# Mutating a minibinder against an SRPBCC family protein

The target is an SRPBCC family protein from Actinomycetes.

Target sequence: MMYSFSESAAVAGDLDAIWAVETDAGRRSEWDPHQEGSRLDGPFAPGTKGWVKPKGGPAGPFEIVEVEPGRSWVSEAPIPFGKLRGHHDYEALGDGTVRVTYRTEIHGPMGPLFRLIWEKKMRADMPRTFAALEEEVAARG

Starting binder sequence: FTEEVVEAFEKMIEVARKHGYSEEEAVNAITAFFDWAEENGIDLDGMSLDEVYDLFDDYLKSR

The predicted pose of the binder on its target:
């Protein structure tokens, strides 16, 4: 059983600059309103493990499972009776913006409850994450 | 938000336990319940979580 949910937005910035911010995992909690802390225990590459503390959820392990430099990456984290996969995709639009797409997959029996409880709240709040990313990219320079 | 989802899932496990289900059986029953609701066009989005729990309880009574 698998549930998925995605949001995307055009984020102002150069693709390389956005990629650099997005892959600097140790600093994500400095700007992303949905994280209280994170740590990546190695290079930003498939197989590297880490730790994340999401706001409103328990801290736990995660792993980077796929990386296509400058295009996409995928993370995986265990949840009760299943797993969560986080897909991150970036497409330069040619007008000084990048389409950033976050797609979350919930594998396992908790999927329908994520749809009923989590999706509406996340959809309402995701514009704040995209705005924060844009501001951080601009601040770095 | 994730904490709330986990709590809801644990509550549904409790509902199934009252009907004599083991944890594994409860997880399977929850899956079957959501599949059943979708197949029958039941709009869970319009329900409170307490109403979802009550519907699940009724579902288990009917088996």

Every structure and outcome here is a computed prediction, not an experimental measurement.

## E4F and L49R

The binder's Glu4, in helix 1, forms a salt bridge with target Lys121. Both it and binder Leu49, in helix 3, touch target Ile117. Judged against the start, this mutant's predicted hold is far looser. No reliable binding arrangement emerges, possibly because arginine brings charge to a hydrophobic contact. The start remains the working design.

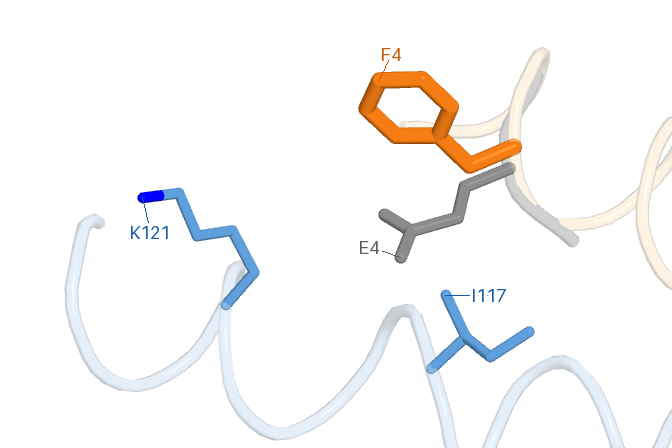
E4F, with the old side chain gray, the new one orange, and target Ile117 and Lys121 blue. Dashes in these pictures mark polar contacts in a single prediction; the text counts only contacts that most of the models share.

## E3Y

Binder Glu3, in helix 1, makes a backbone hydrogen bond with target Gly56. Under E3Y, interaction is predicted to be favored. Tyrosine keeps the bond and lies against the target's Gly56–Gly57–Pro58 loop, whose exposed backbone and proline probably suit a flat ring. This becomes the working design.

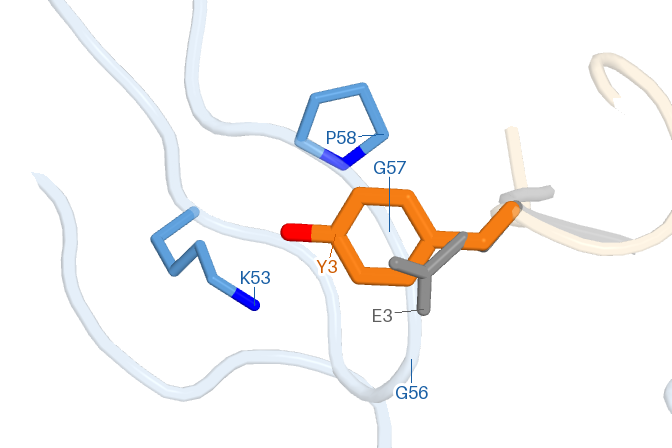
E3Y beside target Gly56, Gly57 and Pro58.

## F1S and D45E

The binder's terminal Phe1 now touches target Pro58, Ile79 and Phe114, while its loop residue Asp45 pairs with target Arg115. These mutations leave predicted binding about equal, and neither is kept. Ser1 meets target Gly56, and Glu45 preserves the salt bridge while reaching target Leu116, perhaps offsetting the lost ring.

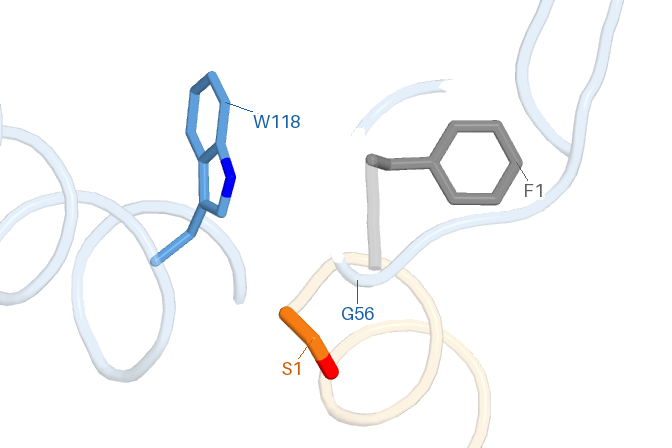
F1S near target Gly56 and Trp118, with the old binder laid onto the new pose.

## E4Q and D35Y

Binder Glu4 contacts target Ile117 and Lys121, while Asp35, in helix 2, grazes target Met1. What the pair produces is essentially unaltered predicted binding, so it is dropped. Gln4 loses the salt bridge, but Tyr35 rests on Met1 and hydrogen-bonds to its backbone, which may compensate.

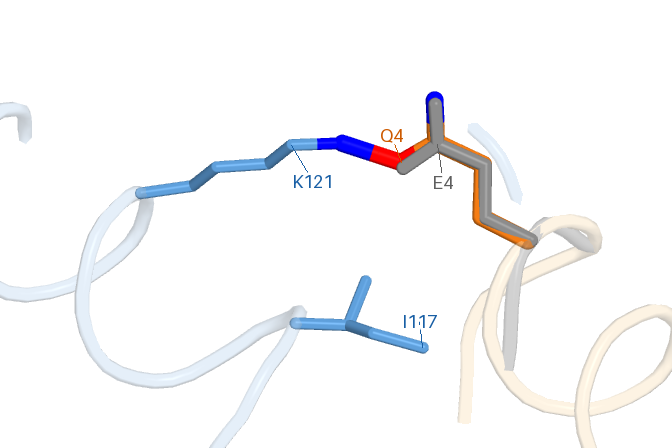
E4Q beside target Ile117 and Lys121.

## E4Y and V27K

This mutant replaces the binder's salt-bridging Glu4 and its helix 2 residue Val27, which touches target Phe81 and Pro109. With both mutations present, modelled binding appears greatly diminished. The binder shifts, with Tyr4 reaching target Met122 and Lys27 meeting target Phe81 and Met110. Those nonpolar neighbors probably accommodate a charge poorly.

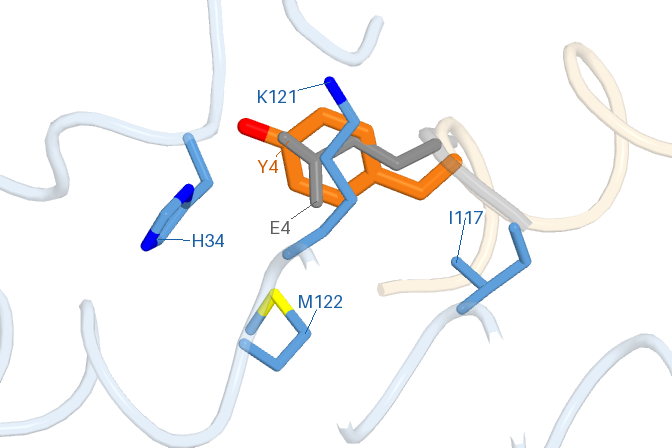
E4Y near target Ile117, Lys121 and Met122, with the old binder laid onto the new pose.

## Y3W and F9V

Binder Tyr3 lines the target's Gly56 loop, and Phe9, also in helix 1, sits among target Phe81, Pro109, Met110 and Leu113. With these mutations, binding drops, per the model. Trp3 keeps most loop contacts, whereas Val9 loses Pro109 and Leu113, making the smaller side chain the likelier cause.

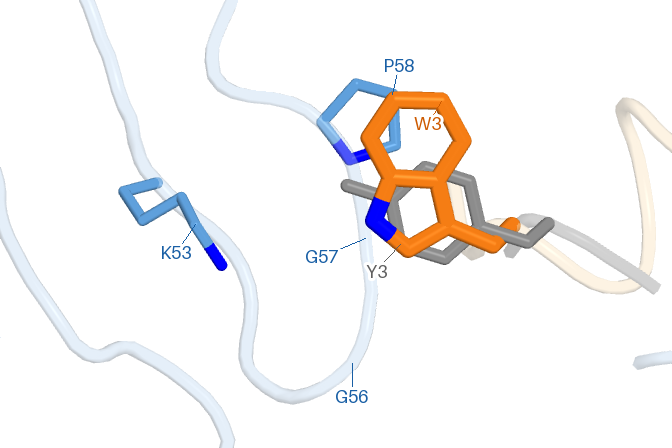
Y3W beside target Gly56, Gly57 and Pro58.

## V6Y and N40E

Binder Val6, in helix 1, only brushes target Met110, and Asn40, in helix 2, has no lasting contact. Against the working design, the predicted hold is firmer. Tyr6 spans target Pro58, Pro80 and Met110, plausibly filling space that valine leaves open, while Glu40 stays off the interface. Binder Phe1 also moves toward target Trp118. Both mutations are carried forward.

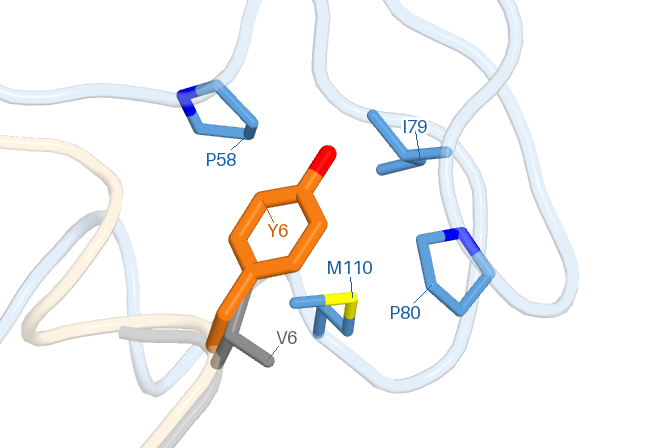
V6Y among target Pro58, Pro80 and Met110.

## T2M

Binder Thr2, in helix 1, touches target Phe114 and shares a backbone hydrogen bond with target Gly56. Under T2M, interaction is expected to be largely unaffected. Methionine adds target Pro54 and Gly57 to these contacts without evident benefit, and is not kept.

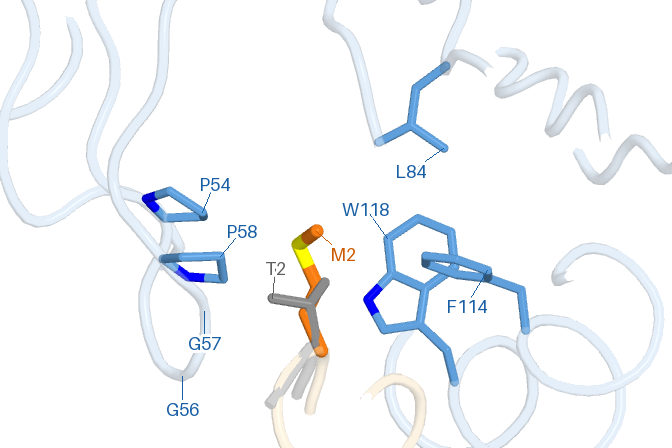
T2M near target Pro54, Gly56, Gly57 and Phe114.

## Y3N and D45K

Binder Tyr3 covers the target's Gly56 loop, and Asp45 pairs with target Arg115. These mutations leave a roughly equal binder in the prediction and are set aside. Asn3 still lies against target Gly56 and Gly57, adding a hydrogen bond to Gly56. Lys45 trades the salt bridge for packing against target Arg115 and Leu116, suggesting the bridge is dispensable.

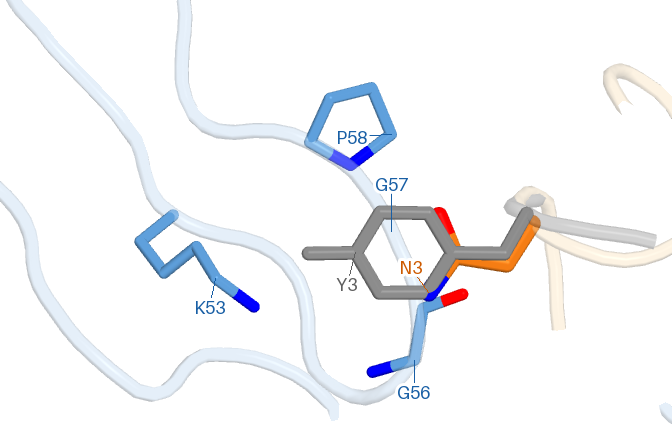
Y3N beside target Gly56, Gly57 and Pro58.

## V27L

Binder Val27 nestles against target Phe81 and Pro109. What V27L produces is much weaker predicted binding. Leucine loses Pro109, and the binder's Phe1 changes partners. Since leucine is also hydrophobic, this site probably selects for valine's compact shape.

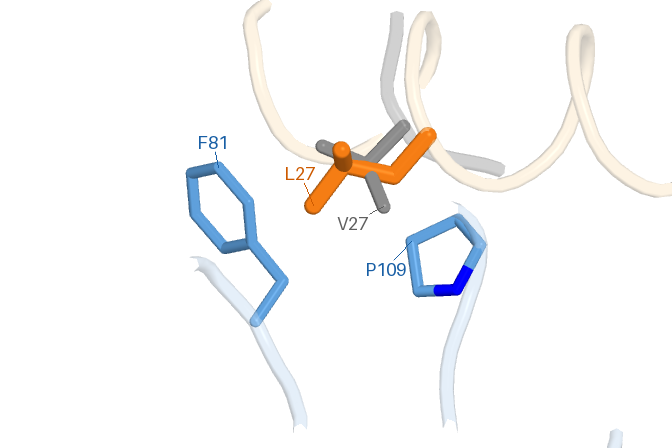
V27L beside target Phe81 and Pro109.

## F9Y and L49V

Binder Phe9 occupies the hydrophobic patch around target Met110, and Leu49 touches target Ile117. In this mutant, computed binding appears sharply diminished. Tyr9 exchanges target Pro109 for Pro80, Val49 retains Ile117, and the binder's first two residues lose their bonds to target Gly56. The added hydroxyl may fit poorly, though neither mutation is tested alone.

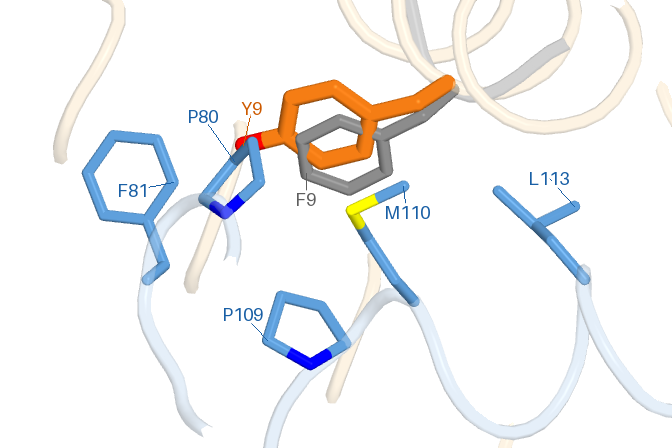
F9Y among target Pro80, Phe81, Pro109, Met110 and Leu113.

## T2F and Y3E

Binder Thr2 and Tyr3 both hydrogen-bond to target Gly56. On trying these mutations, modelled binding drops. Phe2 reaches target Leu84 and Trp118 but gives up its backbone bond, while Glu3 loses target Gly57 and Pro58. The extra hydrophobic contact apparently cannot repay a looser grip on the loop.

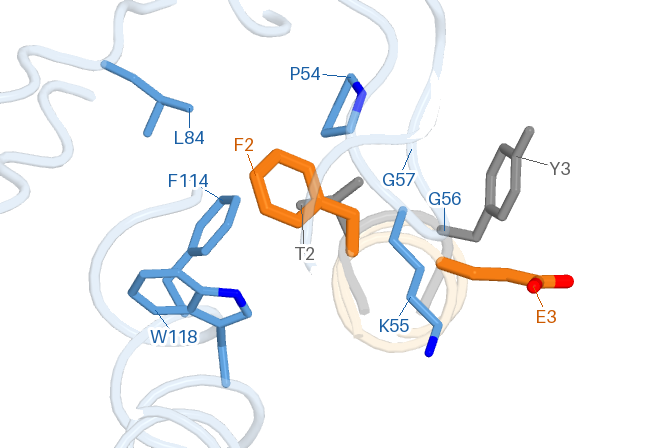
T2F and Y3E near target Gly56, Gly57, Leu84 and Trp118.

## Y3S

Binder Tyr3 stretches along target Gly56, Gly57 and Pro58. Judged against the working design, this mutant's predicted hold is looser. Serine hydrogen-bonds to Gly56 as asparagine does, but lacks its packing, suggesting that hydrogen bonds alone are insufficient here.

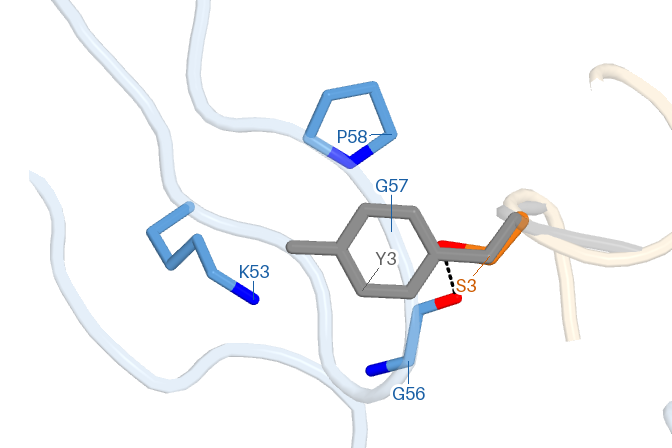
Y3S beside target Gly56, Gly57 and Pro58.

## F1S and T2M

Binder Phe1 rests on target Trp118, Lys121 and Met122, and Thr2 on target Phe114. Under this pair, interaction is predicted to be favored. Ser1 touches target Gly56, while Met2 contacts target Pro54, Gly57, Phe114 and Trp118. T2M alone brings no gain, so removing the ring may be what lets methionine settle against Trp118. Both mutations join the working design.

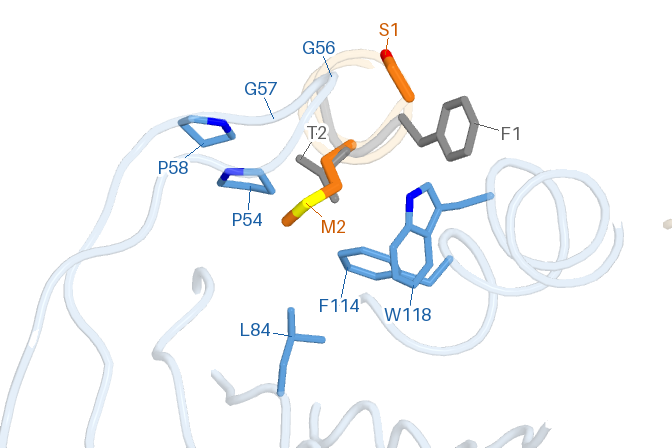
F1S and T2M near target Pro54, Gly56, Phe114 and Trp118.

## F9R and L49I

Binder Phe9 contacts target Phe81, Pro109, Met110 and Leu113, while Leu49 meets target Ile117. These mutations leave a far weaker binder in the model. Arg9 loses Pro109 and Leu113, and Ile49 hardly reaches Ile117. Charge in a hydrophobic patch is a likely contributor.

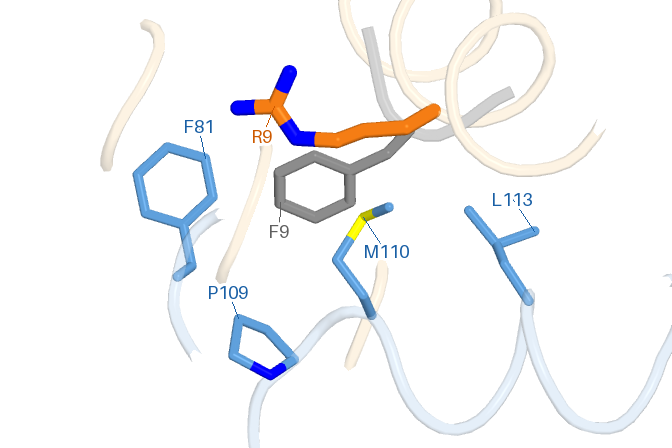
F9R among target Phe81, Pro109, Met110 and Leu113.

## S22T and E23L

The binder's loop residue Ser22 has no stable partner, while Glu23, in helix 2, leans on target Phe81. What these mutations produce is much the same predicted binding, and neither is adopted. Thr22 remains uninvolved and Leu23 keeps Phe81, so that contact seems not to need a charge.

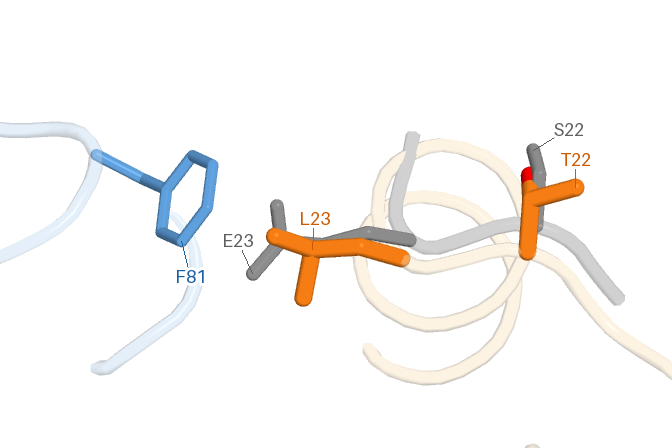
S22T and E23L with target Phe81.

## F34V

Binder Phe34, in helix 2, covers target Pro112 and Leu113. In the presence of F34V, modelled binding appears greatly diminished. Valine retains only Pro112, probably because it is too short to span this stretch of target helix.

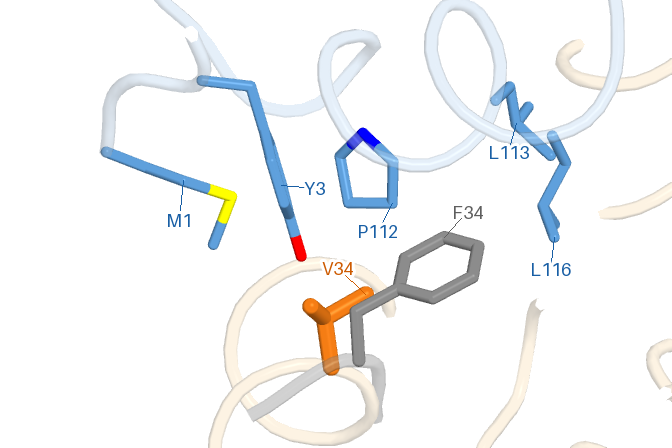
F34V near target Pro112, Leu113 and Leu116.

## M2S and A8Y

Binder Met2 bridges the target's Gly56 loop and Trp118, while Ala8, in helix 1, touches target Leu113. With this pair, binding drops steeply, per the model. The binder shifts, losing Gly56 contacts; Ser2 scarcely touches the target, and Tyr8 meets target Ile117 and Lys121. Lost anchoring, added bulk or both could be responsible.

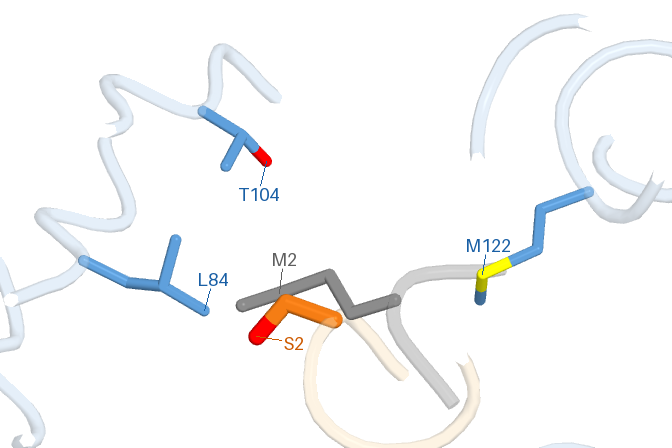
M2S near target Leu84, Thr104 and Met122, with the old binder laid onto the new pose.

## H19N and D45E

Binder His19, in helix 1, makes no persistent contact, and Asp45 pairs with target Arg115. Against the working design, the predicted hold is neither firmer nor looser, so neither mutation stays. Asn19 remains uninvolved, while Glu45 adds target Leu116 and a salt bridge to target Lys120. Competition from water may limit that bridge's value.

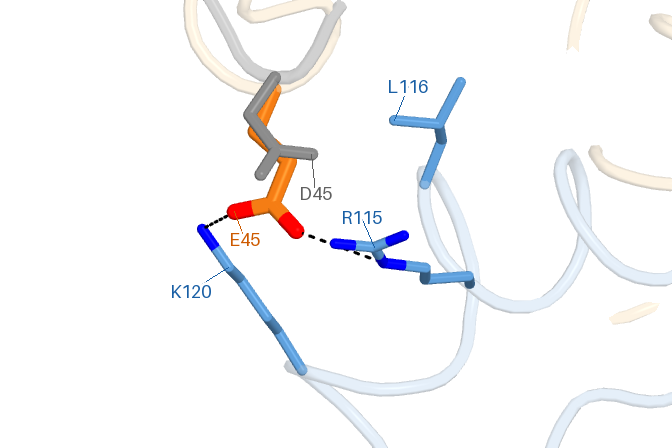
D45E beside target Arg115, Leu116 and Lys120.

## The final design

The best design carries F1S, T2M, E3Y, V6Y and N40E. It has a confidently modelled interface and is predicted to bind far better than the start.

Final sequence: SMYEVYEAFEKMIEVARKHGYSEEEAVNAITAFFDWAEEEGIDLDGMSLDEVYDLFDDYLKSR

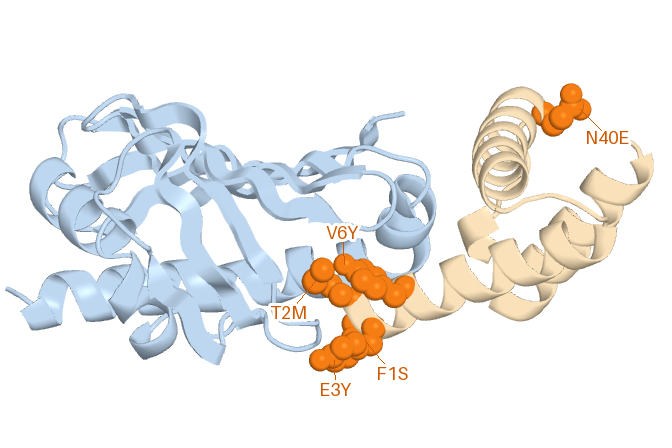
The final complex, with the target pale blue, the binder pale orange and the mutated side chains as orange spheres.

## What this target wants

The predictions favor closely fitted hydrophobic packing around target Phe81, Pro109, Met110, Pro112 and Leu113. The binder supplies it with phenylalanines at positions 9 and 34 and a compact valine at 27, supported by Val5, Ala8 and Met12, with Leu49 nearby on target Ile117.

They also favor covering the target's Gly56 loop while keeping backbone hydrogen bonds to it. Binder position 3 suits tyrosine, though asparagine appears tolerated. Tyrosine at 6 reaches target Pro58 and Pro80, and methionine at 2 helps when paired with serine at 1.

The predictions argue against shrinking binder position 34, enlarging 27 or putting serine at 3. Paired mutations also caution against replacing Phe9 or bringing charge into the hydrophobic patch, while an extra salt bridge from position 45 offers no evident predicted gain.